Mutating a minibinder against a DUF1801 domain-containing protein

The target was a DUF1801 domain-containing protein from Flavobacteriia.

Target sequence: MNPVEEYIERKPPEERPLWHHLRFLILESGEGITEGIKYGLPFFMHHKKIWIYLNPIKGGVDVSFMDGVQFEGVQHLLRVDGRKRVGSYRVHSVESIVHEELELLIEAAHEFKRNKS

Starting binder sequence: MKKKKSIKRVKKFLKDFEKNYEEMMDLMVSNEDFQENLAKYLSGIFKIAGFTKKEMEEYVEKKIKDKEDQELMKKVIDKIFKL

Here is the predicted structure of the unmutated complex.
Amino acid sequence: MNPVEEYIERKPPEERPLWHHLRFLILESGEGITEGIKYGLPFFMHHKKIWIYLNPIKGGVDVSFMDGVQFEGVQHLLRVDGRKRVGSYRVHSVESIVHEELELLIEAAHEFKRNKS
Amino acid sequence: MKKKKSIKRVKKFLKDFEKNYEEMMDLMVSNEDFQENLAKYLSGIFKIAGFTKKEMEEYVEKKIKDKEDQELMKKVIDKIFKL
Repeated sequence: MNPVEEYIERKPPEERPLWHHLRFLILESGEGITEGIKYGLPFFMHHKKIWIYLNPIKGGVDVSFMDGVQFEGVQHLLRVDGRKRVGSYRVHSVESIVHEELELLIEAAHEFKRNKS
Repeated sequence: MKKKKSIKRVKKFLKDFEKNYEEMMDLMVSNEDFQENLAKYLSGIFKIAGFTKKEMEEYVEKKIKDKEDQELMKKVIDKIFKL
């Protein structure tokens, strides 16, 4: 079984839908995306470079964008808390996700990679 | 067998940490939730491998020159041994 799937299956059943939903949104957002476990957490790589990771918090998940500080036009949606690169978008349930915001952030993450190449 | 696996995982983590130092510090700075999650992960492999809190602190003091980075890693070590 895939290591990220194994990670999610170890979560309490009531938490798994959120993890699967976020994983699906990230993996289906574009091409060149791979997943794995790094430092005990789900990480998503864009062409072998760390791109997004999922960090559990009390009552939810932080969707953490490795380069989120540099996203133009959407930085205000991210928690940065003194970090130099990483910005995070906090979600608590599938039902409470503001999908427009999350999708804008994921698109910004793709645009960042396209502009950096 | 369990201990041998944990020693190999510790060696791999330390090699990755040294190779990706700036990335690791950025992941941890001002992020208590990440620090706690990392501590839970490391607790499972360091303790089974037989490392003590003092040995981990000595490693940090020898390998990390920046004092703010040292204190951050010692904070993570404290979290490991409170579990």

All structures and binding effects described here were computed rather than measured, and they may be mistaken.

The first mutant, L27I, appeared in the predictions to boost binding. In the binder's first helix, L27 had packed against target residues Y39, Y53 and M66. Isoleucine kept Y53 and M66 but exchanged Y39 for F43, while binder D16 and N20 gained hydrogen bonds to target Y39. The differently branched side chain may have fitted this hydrophobic patch better. L27I was carried forward.

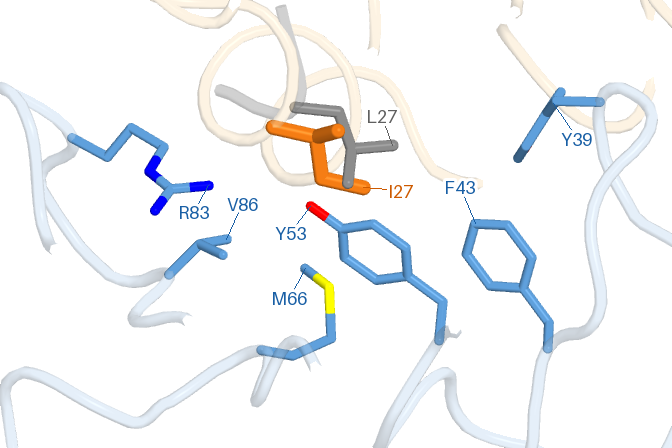
L27I near target Y39, F43, Y53 and M66, with the old side chain in gray, the new one in orange and target residues in blue. Throughout, dashed lines are the polar contacts of just the one model drawn; the description keeps to bonds found in a majority of the models.

The model indicated that E71K left the interface intact. Neither side chain at this position in the binder's fourth helix made a lasting contact with the target, which probably explains why reversing the charge mattered so little. The mutation was not kept.

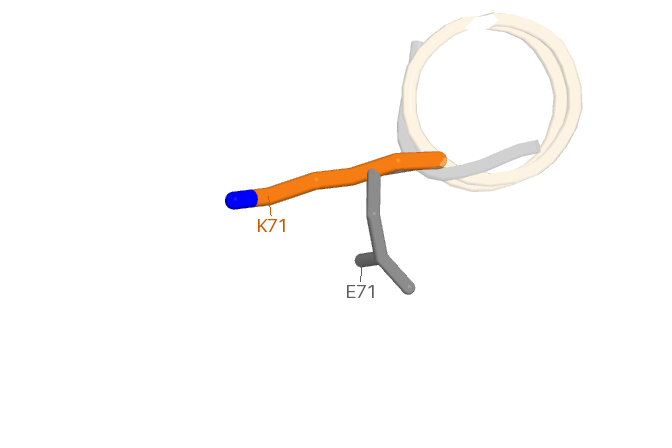
E71K, with no target residue near enough to be drawn.

For M24L/S30D, predicted binding was much higher. Leucine in the first helix packed against target Y39 as methionine had. In the following loop, S30 had only grazed target D81, whereas D30 lay against G82 and hydrogen-bonded through its backbone to R83. Binder D26 also gained a salt bridge with target R85. An acidic residue plausibly suited this basic target loop, but neither mutation was tested alone. Both were carried forward.

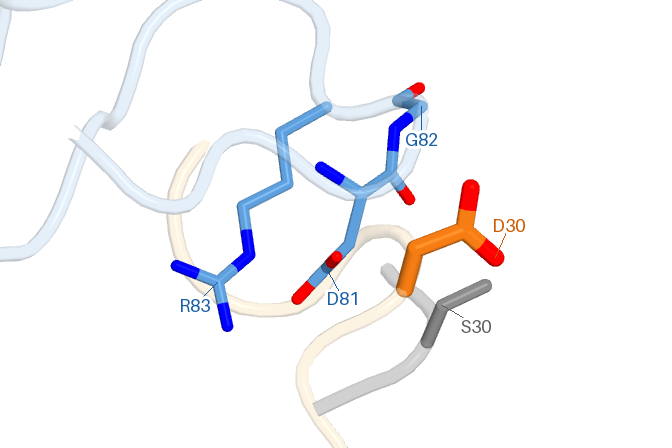
S30D beside target D81, G82 and R83.

With L24H, the binding prediction was unchanged relative to the best design so far. Histidine packed against target Y39 just as leucine had, suggesting that this contact did not require a strictly aliphatic partner. Leucine was retained.

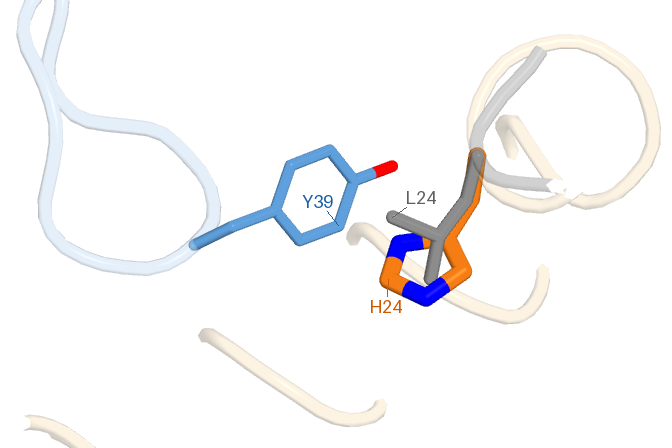
L24H beside target Y39.

When N20D was made, binding was predicted to be better. In the first helix, N20 had packed against target I50. Aspartate kept that contact, formed a salt bridge with target K38, and both packed against and hydrogen-bonded to target Y39. Adding a negative charge with little change in shape apparently paid off, even though binder K19 now lay near the like-charged K38. N20D joined the best design so far.

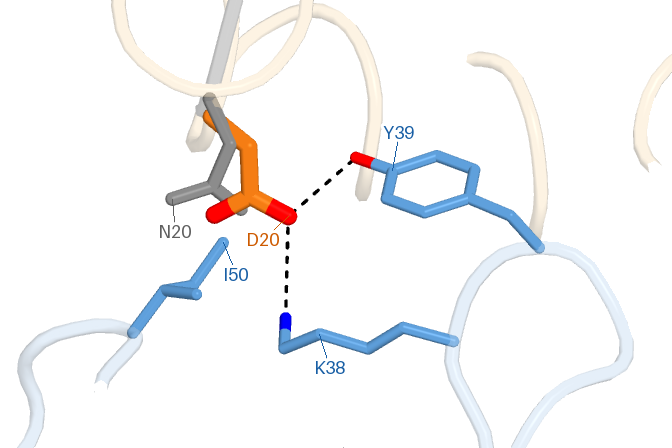
N20D among target K38, Y39 and I50.

In the calculations, I27V appeared to compromise binding. Isoleucine had packed against target F43, Y53, M66 and V86. Valine, shorter by one carbon, no longer reached F43 and offered no new interaction in return, which probably left the patch underfilled. Isoleucine stayed.

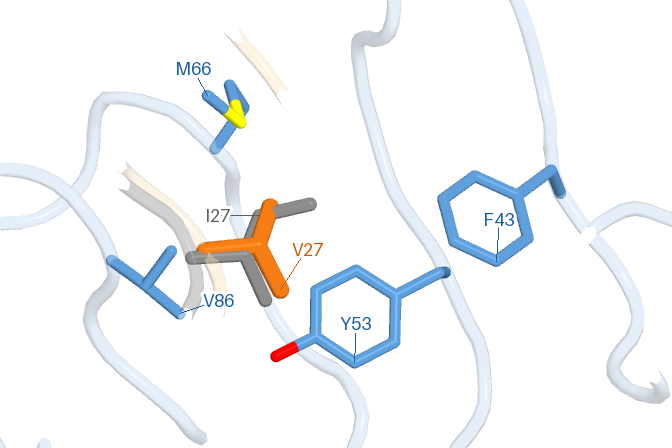
I27V facing target F43, Y53, M66 and V86.

According to the model, Y41H/E57L left the interface about as strong as before. In the binder's second helix, Y41 had rested on target Y39 and G40. Histidine preserved both contacts and added a hydrogen bond to the G40 backbone, so a smaller aromatic ring seemed able to serve here. Binder position 57, in the third helix, made no persistent target contact with either side chain. Neither mutation was adopted.

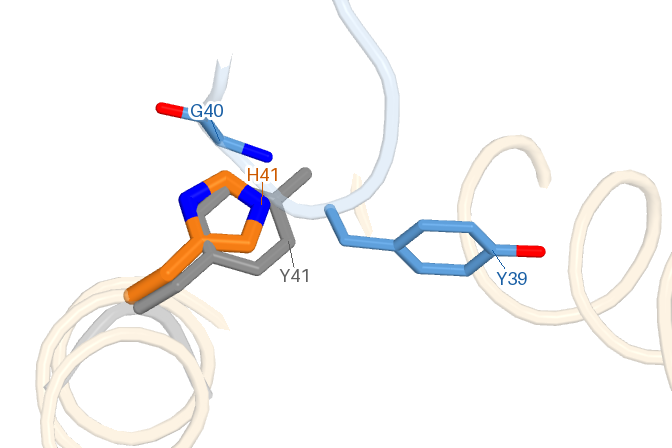
Y41H against target Y39 and G40.

For N31D, computed binding held steady. The binder's loop residue N31 had hydrogen-bonded to target Y53 and R83 and packed against R83. Aspartate kept only the bond to Y53, but neighboring D30 gained hydrogen bonds to the target loop from R83 to R85. These gains may have offset the losses. Asparagine was retained.

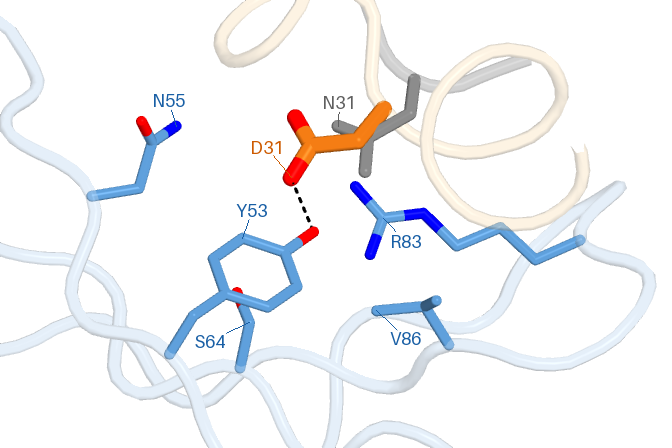
N31D near target Y53, N55, R83 and V86.

The prediction for Y41L was greatly weakened binding relative to the best design so far. Leucine failed to hold the tyrosine's contacts with target Y39 and G40, and binder D26 lost its salt bridges to target K84 and R85. Glycine leaves the backbone exposed, and a flat ring can probably lie against it more closely than a branched side chain can. The mutant was set aside.

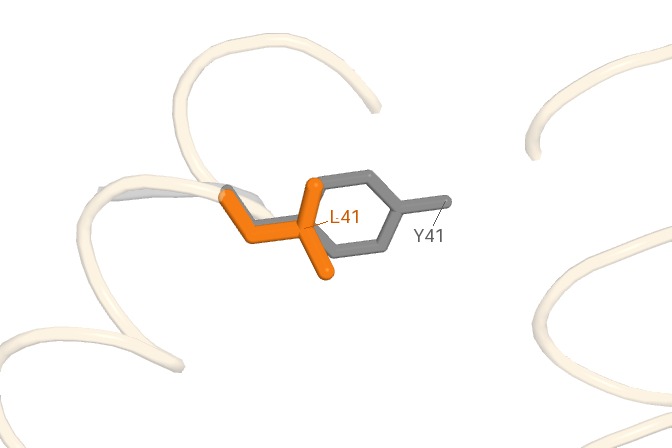
Y41L, with the old binder laid onto the new pose and no target residue near enough to be drawn.

Once I27T was made, expected binding was comparable. Threonine gave up the packing against target F43 and M66, kept Y53 and V86, and formed a hydrogen bond to Y53. It is about the size of valine, so this added bond may explain why it was tolerated where valine had not been. Isoleucine remained in place.

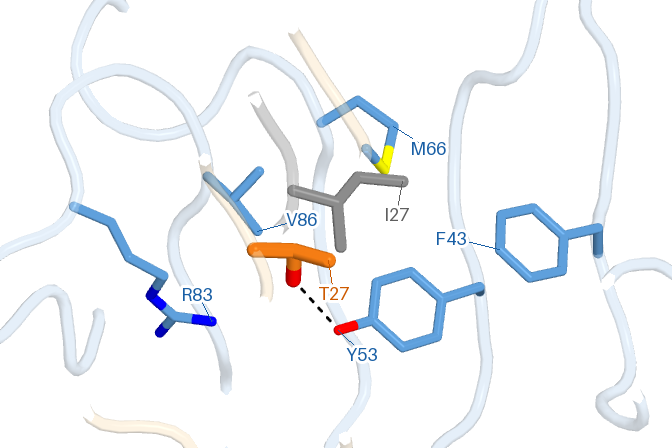
I27T near target F43, Y53, M66 and V86.

N31E/F34Y appeared in the modelling to compromise binding severely. E31 lost the asparagine's hydrogen bond to target Y53, and although it formed salt bridges with target R79 and R83, it also approached the acidic D62 and D81. In the second helix, Y34 kept the phenylalanine's packing against target L41 and Y53 and added N55. Charge repulsion or a poorly accommodated hydroxyl could have been responsible, but the two mutations were not separated. Both were dropped.

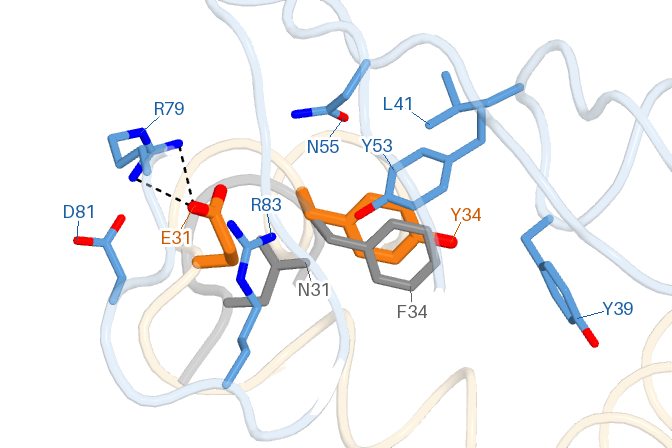
N31E/F34Y among target L41, Y53, N55, R79, D81 and R83.

The model indicated that Y41R greatly weakened the interface. Arginine still packed against target Y39 but lost the tyrosine's contact with G40. Together with the histidine and leucine mutants, this suggested that the position needed an aromatic ring covering both residues. Tyrosine stayed.

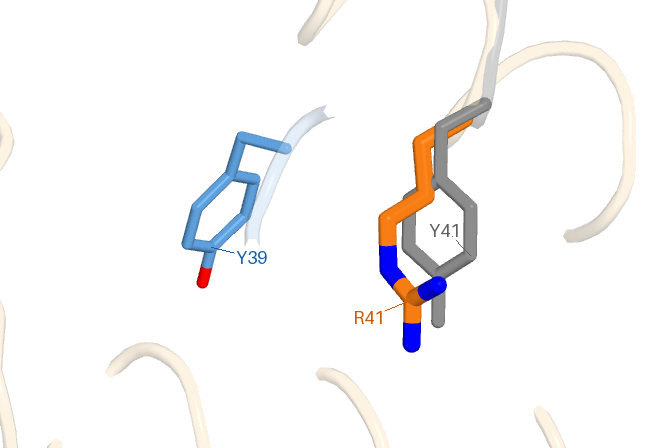
Y41R beside target Y39, with the old binder laid onto the new pose.

For I27W/N37I, predicted binding was far lower. The mutant could not be placed reliably on the target, so its contacts were unknown. Tryptophan may have been too bulky for the patch that I27 occupied. Isoleucine, in the second helix, could not have reproduced the side-chain hydrogen bonding of N37, which had bonded to target N55 and the backbone of P56. Either change might have caused the loss, and neither was kept.

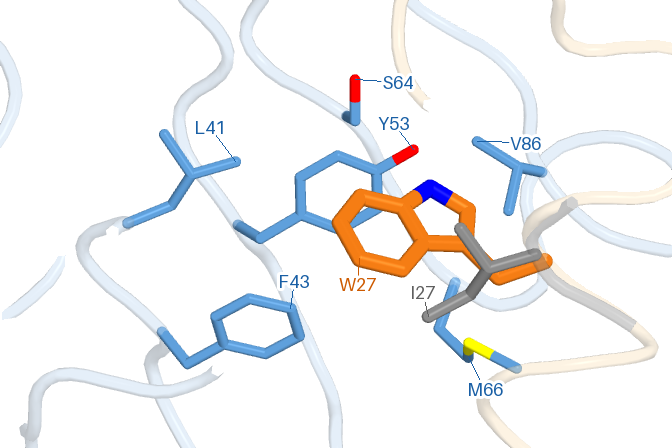
I27W near target F43, Y53, M66 and V86, with the mutant laid onto the earlier design's pose.

With F34A, the binding prediction fell far below that of the best design so far. The phenylalanine ring had packed against target L41 and Y53, whereas alanine merely brushed N55. Removing the ring probably left a gap over this hydrophobic surface. Phenylalanine was retained.

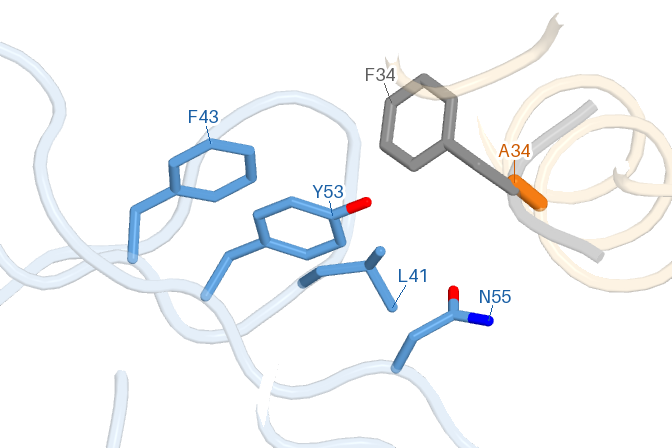
F34A facing target L41, F43, Y53 and N55.

When N37F was made, binding was expected to be much poorer. Phenylalanine packed against target G40 and L41, abandoning the hydrogen bonds to N55 and the P56 backbone as well as the packing on P56. The new nonpolar contacts apparently could not replace these directional interactions. Asparagine stayed.

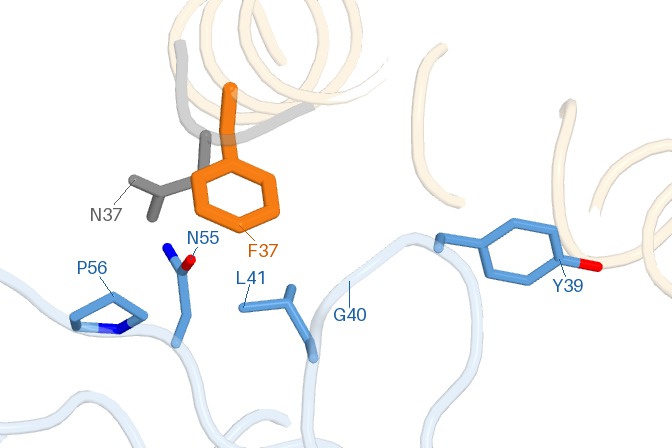
N37F among target G40, L41, N55 and P56.

In the predictions, L24K appeared to compromise binding badly. Lysine still packed against target Y39, but the binder adopted a different pose, which that contact alone did not explain. Since methionine, leucine and histidine had all been accommodated, a full positive charge may have been unwelcome here. The mutation was discarded.

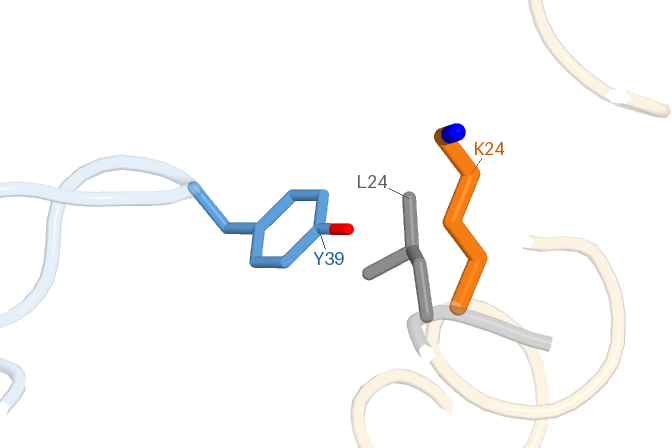
L24K beside target Y39.

The best design overall carried N20D/M24L/L27I/S30D. It was predicted to bind far better than the starting design, and its interface was modelled with confidence.

Final binder sequence: MKKKKSIKRVKKFLKDFEKDYEELMDIMVDNEDFQENLAKYLSGIFKIAGFTKKEMEEYVEKKIKDKEDQELMKKVIDKIFKL

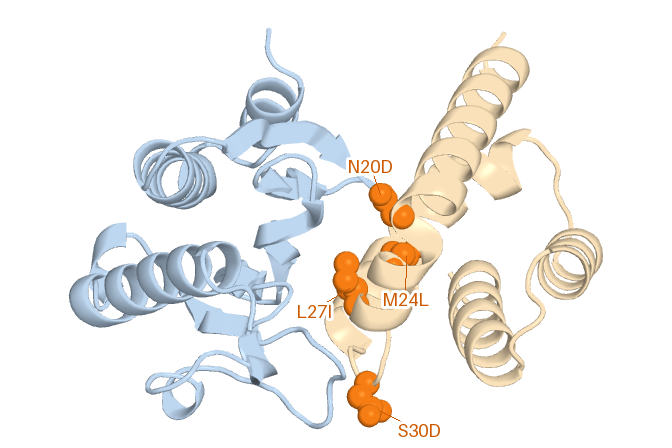
The final complex, with the target in pale blue, the binder in pale orange and the side chains that differ from the start as orange spheres.

Against this target, the predictions favored a hydrophobic center flanked by polar and acidic residues. Binder position 27 did best with isoleucine against target F43, Y53, M66 and V86, although threonine with a hydrogen bond to Y53 was comparable. Position 34 favored phenylalanine over target L41 and Y53. Around target Y39, position 41 called for an aromatic ring that also covered G40, and position 24 accepted leucine or histidine. Among the polar contacts, the predictions favored aspartate at 20 beside target K38 and asparagine at 37 bonded to N55 and P56. The best design also set D26 and D30 against the target's basic R83 to R85 loop, and position 31 accepted asparagine or aspartate bonded to Y53.

The changes to avoid, by these predictions, were valine at 27, alanine at 34, phenylalanine at 37, leucine or arginine at 41 and lysine at 24, along with the pairs N31E/F34Y and I27W/N37I. Mutations away from the interface offered no predicted gain.